An aspartate sits in a loop of dephospho-CoA kinase from Bacteroidota, just ahead of a strand that carries a phenylalanine. Around it lies a mixed surface of charged side chains, aromatic rings and the face of a helix near the end of the chain. This is the site for our binder, a 117-residue nanobody. Nothing here is measured in a lab: all structures and effects on binding are computational predictions.

The target sequence: MALRVGLTGGIGSGKSTVAKVFEVLGIPVYYADEAARHIMNADPLLREQIIQHFGDDAYDNNILNRKYLAGIVFNDPAKLELLNSLVHPATIRDGEKWMQAQTTPYAVKEAALIFESGSQSQLDYVIGVSAPDALRIHRTMQRDHITREDVIARMSKQVKQVIKMRLCDFVVYNDEQQPVIPQVLKLHEQLLALSQQAVSA

The starting nanobody: QVQLVESGGGLVQAGGSLRLSCAASGITFSRALTAWYRQDPGKQRALVARIGTYGRTFYDDSVKGRFTISRDNAKNTVHLQMNSLKPEDTAVYYCNAVDAKEVKNYWGQGTQVTVSS

Structure prediction before any mutation:
Amino acid sequence: MALRVGLTGGIGSGKSTVAKVFEVLGIPVYYADEAARHIMNADPLLREQIIQHFGDDAYDNNILNRKYLAGIVFNDPAKLELLNSLVHPATIRDGEKWMQAQTTPYAVKEAALIFESGSQSQLDYVIGVSAPDALRIHRTMQRDHITREDVIARMSKQVKQVIKMRLCDFVVYNDEQQPVIPQVLKLHEQLLALSQQAVSA
Amino acid sequence: QVQLVESGGGLVQAGGSLRLSCAASGITFSRALTAWYRQDPGKQRALVARIGTYGRTFYDDSVKGRFTISRDNAKNTVHLQMNSLKPEDTAVYYCNAVDAKEVKNYWGQGTQVTVSS
Repeated sequence: MALRVGLTGGIGSGKSTVAKVFEVLGIPVYYADEAARHIMNADPLLREQIIQHFGDDAYDNNILNRKYLAGIVFNDPAKLELLNSLVHPATIRDGEKWMQAQTTPYAVKEAALIFESGSQSQLDYVIGVSAPDALRIHRTMQRDHITREDVIARMSKQVKQVIKMRLCDFVVYNDEQQPVIPQVLKLHEQLLALSQQAVSA
Repeated sequence: QVQLVESGGGLVQAGGSLRLSCAASGITFSRALTAWYRQDPGKQRALVARIGTYGRTFYDDSVKGRFTISRDNAKNTVHLQMNSLKPEDTAVYYCNAVDAKEVKNYWGQGTQVTVSS
């Protein structure tokens, strides 16, 4: 049974870039945010529940209308919590099934909201990806074509990076000063060693 | 210097209970993967129960529902509550902690558990 390793980071930290280095090393990665979006389209019960609470406009030609849902939940914490309460259990169940199928020494679950969702309780270790706030804001503005104020609003809905990194067992720095690949290679060796101790002992 | 000290072993009749304790110095259990292992005469140590830094637990199938691992972060101790004990639970029990950053295993000296029929 594989060690269960979380990979998290705040908006703009570059956690997906780090995740891809693990994939190159032959480590399977579960991208939780993409999985959640897939499940919202593919799971008929979840789809019905979303339509019931958010209206028929939540889907356009059987495809999730992300803009519509984002508009409803952006300034409505109660509606955001409702949407998460519908989606979280299905995503957790899917991720658990995926993890149980892995035969590698360890496997990675990549997700932005590991600690915020409480899903760390299903993991053995968590890796945090850290980057300076200014760089995170710049990257997100460029990537998503949104304002600085919009990025800050998104960041405020997450656990502060300093706290998030303190909760992690390992930190990878994606700060344009330290190369990412050597850090991931070192961590890979550590995780292989830890996986042998957890299984063989 | 890391030290792990087990206590709470002894002789007990079948069906009885024991509570094993492991106190640590030089390592913080809330930041370590901690476990209880057992060793039968002439065999290698085997995992009995494990608790991670985020509270994820694992139990060997032979002890599920009878044994409970827990951690007291304030006292820096790990416990194994052993209920409904059977003669086949007789073994030396070892506290184990793994420092993930240095990838080092630490072991206690062991405590004998003997379950009489």

Residues are numbered sequentially along each chain, not by an antibody scheme. In the starting model, the binder's CDR2 loop puts Y54 against the target's aspartate, D169, and R56 against the target's D124. CDR3 reaches the target's Y125, F170 and the helix bearing Q190 to Q197. Each trial makes its replacements on the best design so far and is compared with it.

Trial 1 combines A100L and N105D, and this form is predicted to perform far worse than the starting design. Both positions are in CDR3, where A100 rests against the target's Y125 and F170 and N105 hydrogen bonds to the target's Q197. The variant has no reliable pose to inspect. Leucine may be too large for the space beside the rings, or aspartate may bring an unwelcome charge, but the two effects can't be separated. Neither replacement is kept.

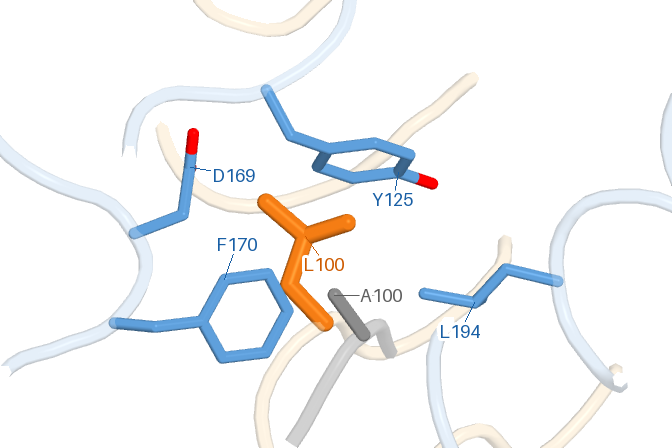
A100L, overlaid on the earlier design's pose near the target's Y125, F170 and L194, with the old side chain gray, the new one orange and target residues blue. In every panel, a dashed line is a polar contact in that particular model; the discussion ignores those that don't recur across predictions.

Trial 2 tries F58K, which leaves predicted affinity about as it is. F58, in CDR2, only grazes the target's M1, and lysine finds no lasting partner. The binder's R50 also loses its hydrogen bond to the backbone of the target's A198. Neither contact seems to count for much, and F58 stays.

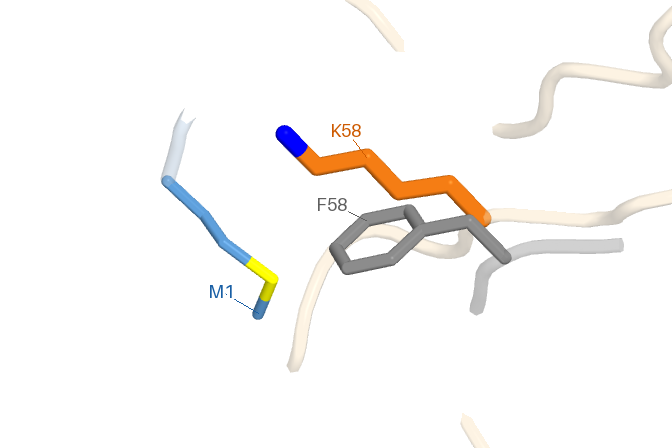
F58K beside the target's M1.

Trial 3 changes the binder with T53Y and V103W, and the predicted outcome is a steep decline in binding. T53 in CDR2 lightly brushes the target's D124 and D169, while V103 in CDR3 fits against Q190, A193 and L194 on the target helix. Both replacements put a large ring where a small branched side chain was, and no dependable pose emerges. Crowding at either position could be responsible, and both are dropped.

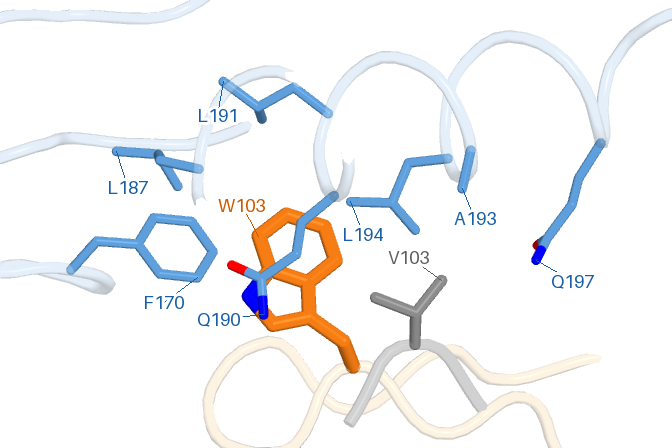
V103W with the target's F170, Q190, A193, L194 and Q197.

In trial 4, once Y54V and A100I are made, the binder is expected to grip the target far more loosely. Y54 lies against the target's F115, Q120, D124, Y125, V126 and D169, and hydrogen bonds to D169 and the backbone of L167. Valine has neither the reach nor the hydroxyl of tyrosine, while isoleucine adds bulk where A100 meets the target's Y125 and F170. The variant can't be placed with confidence, and either replacement might be the cause. We keep the starting design.

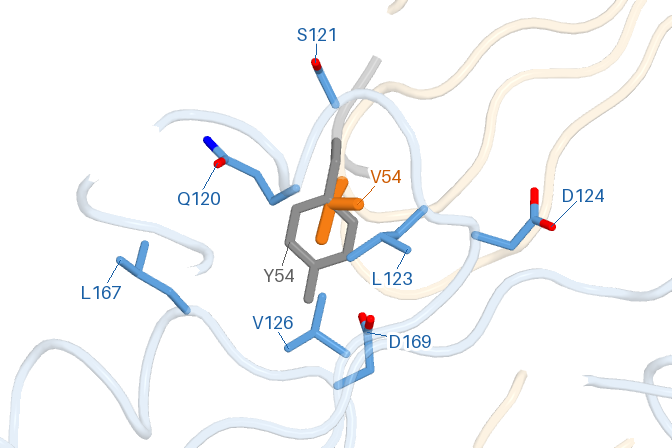
Y54V among the target's Q120, D124, V126, L167 and D169.

Trial 5 makes Y54R alone, and the modelled performance is far worse than that of the best design so far. Arginine might seem a natural partner for the target's D124 and D169, yet the model finds no convincing way to dock the variant. The tyrosine's surroundings include the nonpolar F115 and V126, so a flexible, charged chain is probably a poor substitute for a ring with a polar tip. Y54 stays.

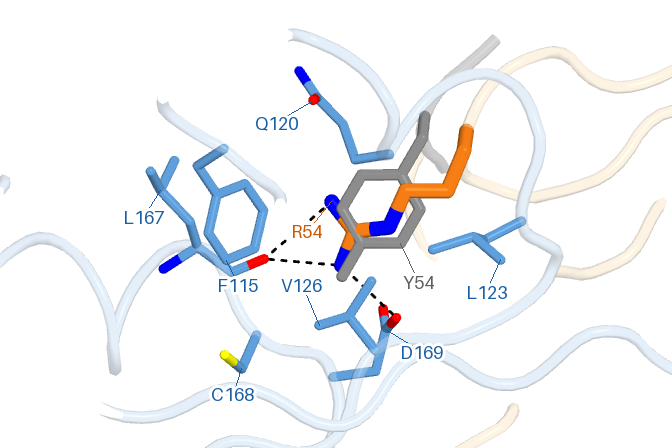
Y54R near the target's F115, V126, L167 and D169.

Trial 6 pairs T53R with D99E, which improves predicted affinity. Where threonine only skimmed the target's D124 and D169, R53 forms a salt bridge with D169 and hydrogen bonds to the backbone of R166, L167 and C168. Arginine suits such a spot because its long chain ends in a positive group that can donate hydrogen bonds in several directions. Position 99, in CDR3, has no stable contact with the target before or after. The contacts point toward R53, although the trial doesn't isolate it. Both replacements are carried forward.

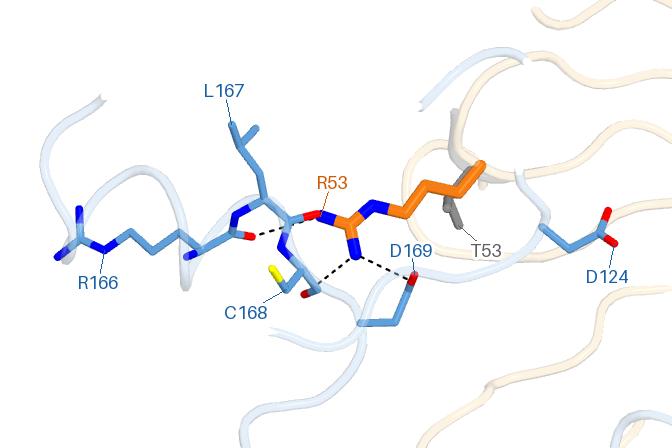
T53R with the target's R166, L167, C168 and D169.

Trial 7 changes the binder with N105A, and the computed outcome is an improvement. This CDR3 asparagine hydrogen bonds to the target's Q197, whereas alanine only just reaches it. The contacts don't explain the gain. One possibility is that the bond was worth little, since polar side chains must give up bonds to water in order to pair with each other. A105 joins the best design so far.

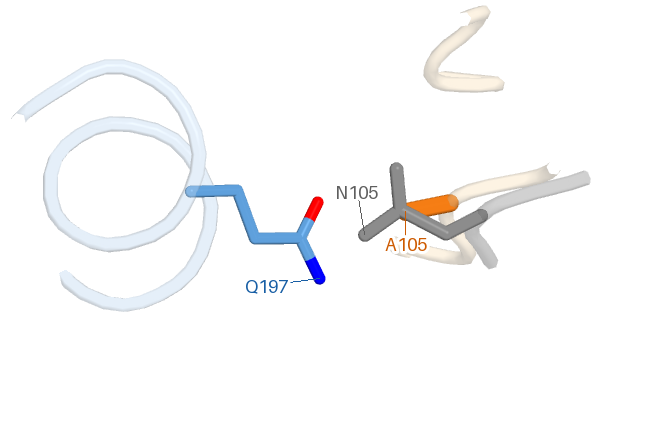
N105A next to the target's Q197.

With V98T made in trial 8, the binder is predicted to hold the target about as tightly as before. V98 in CDR3 has only glancing contact with the target's L194 and Q197. Threonine is similar in shape and does much the same, also brushing Y125, and its hydroxyl finds no hydrogen bond across the interface. V98 is retained.

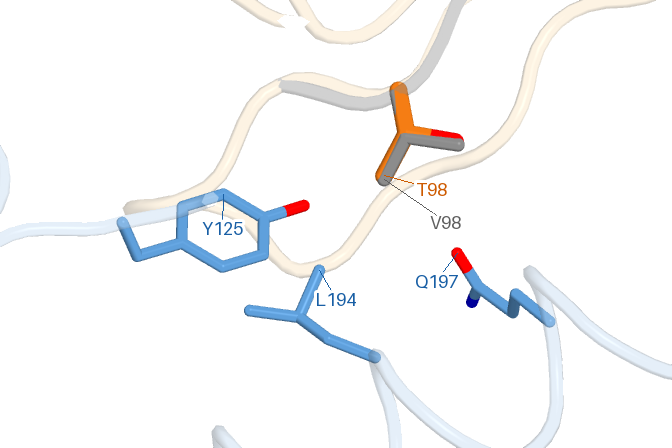
V98T near the target's Y125, L194 and Q197.

In trial 9, the K101V form performs on a par with the best design so far in the prediction. This CDR3 residue hydrogen bonds to the target's Q190 through its own backbone, and valine preserves that bond. The lysine's length and charge appear to add little, but removing them gains nothing, so K101 stays.

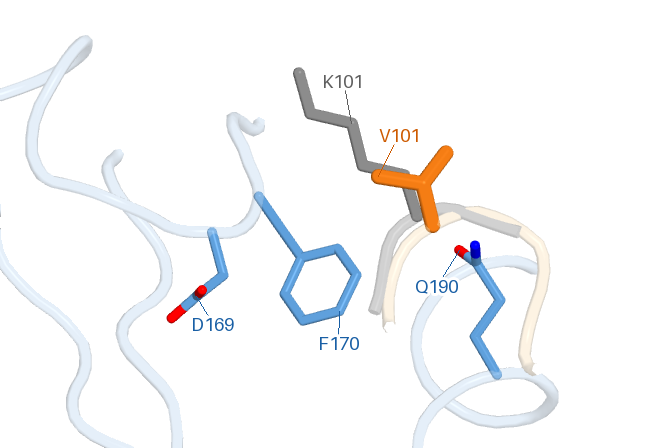
K101V with the target's D169, F170 and Q190.

Trial 10 tests R53Y, which sharply weakens predicted affinity. Tyrosine still leans on the target's D169, but the salt bridge is gone, along with the hydrogen bonds to the backbone of R166, L167 and C168. With only this position changed, the result suggests that the target loop rewards charge and hydrogen bond donors, and that bulk can't stand in for them. R53 remains.

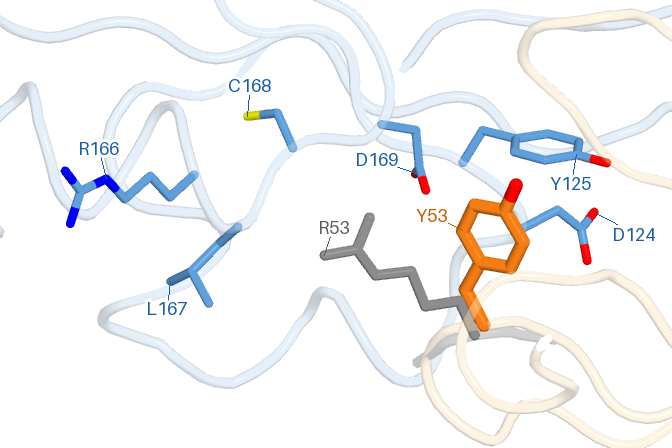
R53Y beside the target's R166, L167, C168 and D169.

Trial 11 brings in L33M, and modelled binding improves. L33, in CDR1, lies against the target's Y125. Methionine keeps that contact and extends it to D124. Its unbranched, flexible side chain can probably follow this surface more closely than leucine's forked one, while staying nonpolar beside the ring. M33 is carried forward.

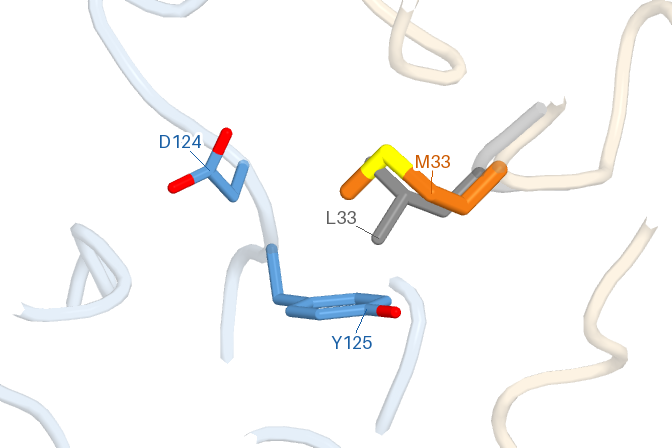
L33M against the target's D124 and Y125.

Once R56Y is made in trial 12, the predicted grip is about the same as that of the best design so far. R56 in CDR2 forms a salt bridge with the target's D124 and contacts R4, Q122 and L123, but its positive charge sits close to that of R4. Tyrosine gives up the salt bridge and the L123 contact, keeps touching R4 and Q122, and hydrogen bonds to R4. The binder's framework residue Y37 also slips off the target's A201. Losing an attraction and relieving a repulsion may roughly cancel, and R56 stays.

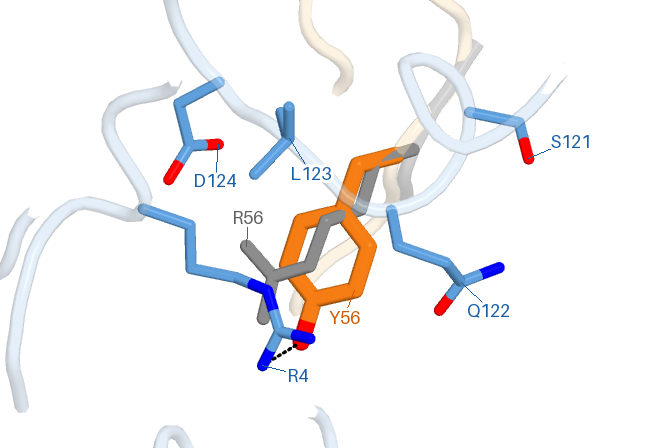
R56Y with the target's R4, Q122, L123 and D124.

Trial 13 tries K101R, and this form is computed to perform about as well as the best design so far. Arginine keeps the bond from the binder's backbone to the target's Q190 and adds a hydrogen bond to the backbone of the target's D169. The addition brings no clear benefit, which fits the earlier hint from valine that this side chain matters little. It is not adopted.

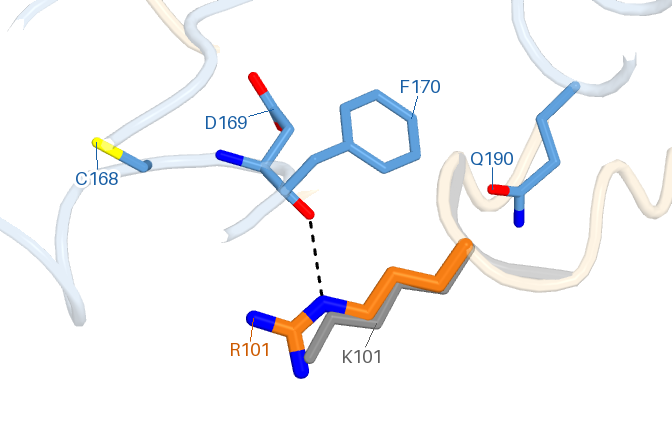
K101R near the target's D169, F170 and Q190.

Trial 14 puts R56Y and K101R together, leaving predicted affinity essentially unchanged. Each behaves as it does alone: Y56 trades the salt bridge with the target's D124 for a hydrogen bond to R4, and R101 reaches the backbone of D169. The two neutral replacements don't add up to a gain, and neither is kept.

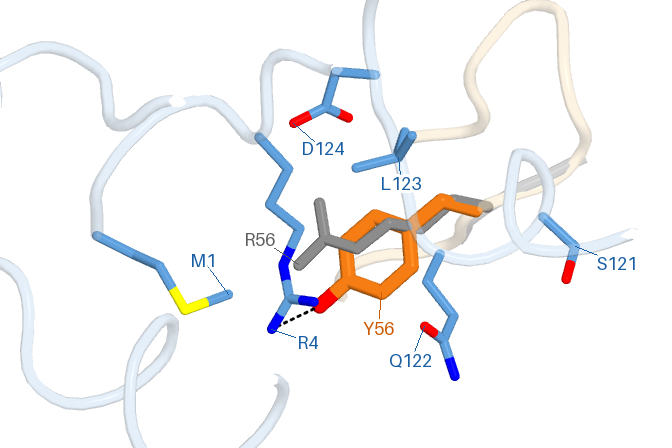
R56Y in the double variant, with the target's R4, Q122 and D124.

Trial 15 changes the binder with V98I, and the expected outcome is no real change in binding. The larger isoleucine settles against the target's Q197, where valine only grazes L194 and Q197. With threonine also neutral, this position seems to lie at the margin of the interface, where small differences in size or polarity are tolerated. V98 stays.

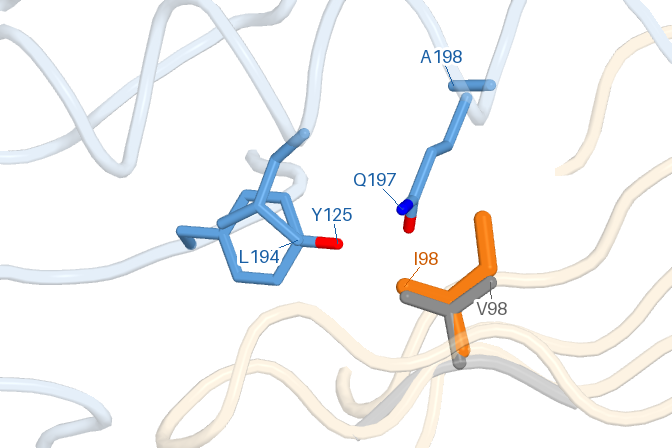
V98I near the target's L194 and Q197.

With Y54N made in trial 16, the binder is predicted to grip far more loosely. Asparagine loses the tyrosine's broad contact and its hydrogen bonds to the target's L167 and D169, instead touching S121 and bonding to the backbone of S121 and L123. Other contacts shift too. The binder's R53 exchanges its bonds to the backbone of R166 and L167 for one to the backbone of D124, its N96 gains a bond to Q197, and its Y37 leaves A201. The new polar contacts apparently can't make up for the ring, which may also hold R53 in position. Y54 is retained.

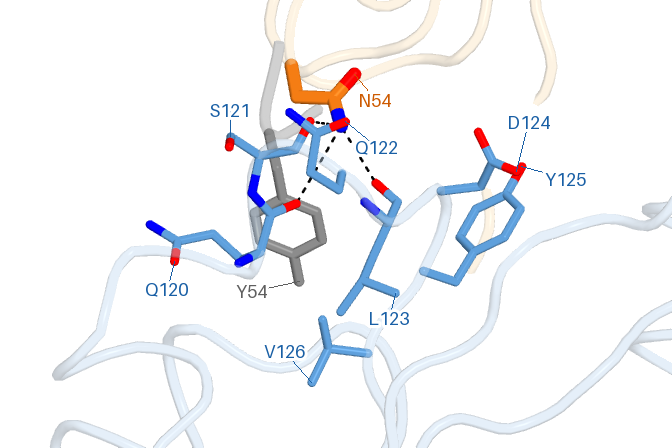
Y54N among the target's Q120, S121, L123 and D124.

In trial 17, the form carrying R53Y and Y54D is predicted to perform far worse than the best design so far. It removes both side chains that bond to the target's D169 and the backbone of L167, and no trustworthy pose results. R53Y is already costly alone, and an aspartate at position 54 would probably be repelled by the target's D124 and D169. Both are discarded.

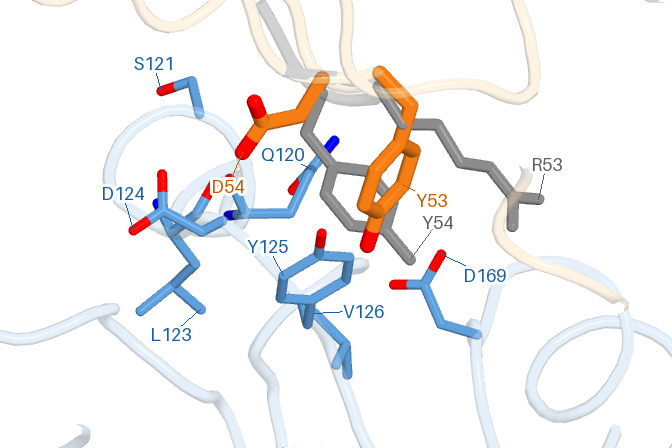
Y54D and R53Y, overlaid on the earlier design's pose near the target's D124, Y125 and D169.

Trial 18 combines Y54D with K101Y, which greatly weakens predicted affinity. The model can't settle on a pose, so there are no new contacts to compare. Position 101 bonds to the target's Q190 through its backbone and has tolerated valine and arginine, making the loss of Y54 the likelier cause. Still, tyrosine at 101 is untested alone and may contribute. Neither replacement is kept.

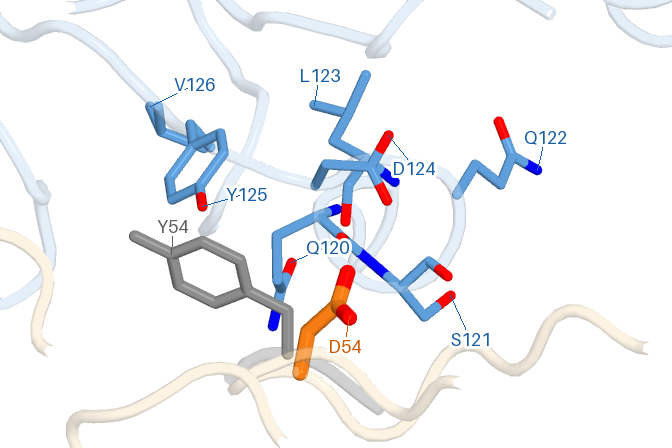
Y54D, overlaid on the earlier design's pose near the target's Q120, D124 and V126.

The best design overall is the one from trial 11, carrying L33M, T53R, D99E and N105A. It is predicted to bind far better than the starting nanobody, and its interface is modelled with confidence.

Its sequence: QVQLVESGGGLVQAGGSLRLSCAASGITFSRAMTAWYRQDPGKQRALVARIGRYGRTFYDDSVKGRFTISRDNAKNTVHLQMNSLKPEDTAVYYCNAVEAKEVKAYWGQGTQVTVSS

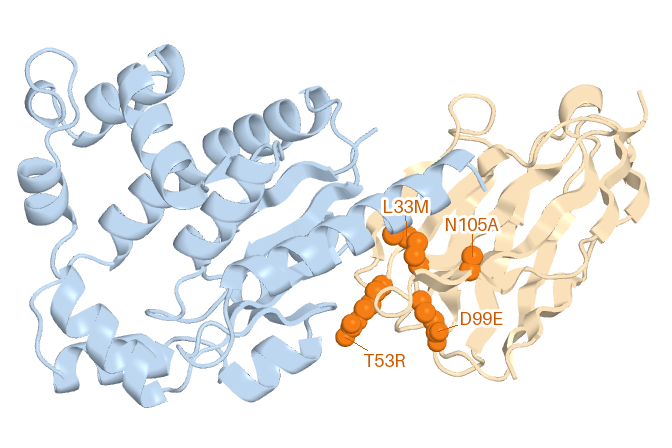
The final complex, with the target pale blue, the binder pale orange and the side chains that differ from the start as orange spheres.

For this target, the predictions favor a binder built around two neighboring CDR2 residues. Position 54 wants tyrosine, with a ring to lie against the target's F115, Y125 and V126 and a hydroxyl for hydrogen bonding near L167 and D169. Position 53 wants arginine, to pair with D169 and bond to the backbone just before it. Around this core, the models prefer flexible, nonpolar methionine at 33, against the target's D124 and Y125, and alanine over asparagine at 105.

The binder's A100 and V103 provide compact contacts with the target's aromatic rings and helix, while its framework residues Y37 and W107 rest on the target's A201. There is more freedom at 56, 58, 98 and 101, where the single replacements tried leave predicted binding about level. E99 has no demonstrated role of its own.

The predictions argue most strongly against replacing Y54 with a smaller or charged residue and against swapping R53 for tyrosine. Larger side chains at 100 and 103 also call for caution, though they fare poorly only in combinations and are never tested alone. An extra hydrogen bond at the margin is not enough reason to keep a replacement, since the models favor preserving the fit of R53 and Y54 around the target's D169.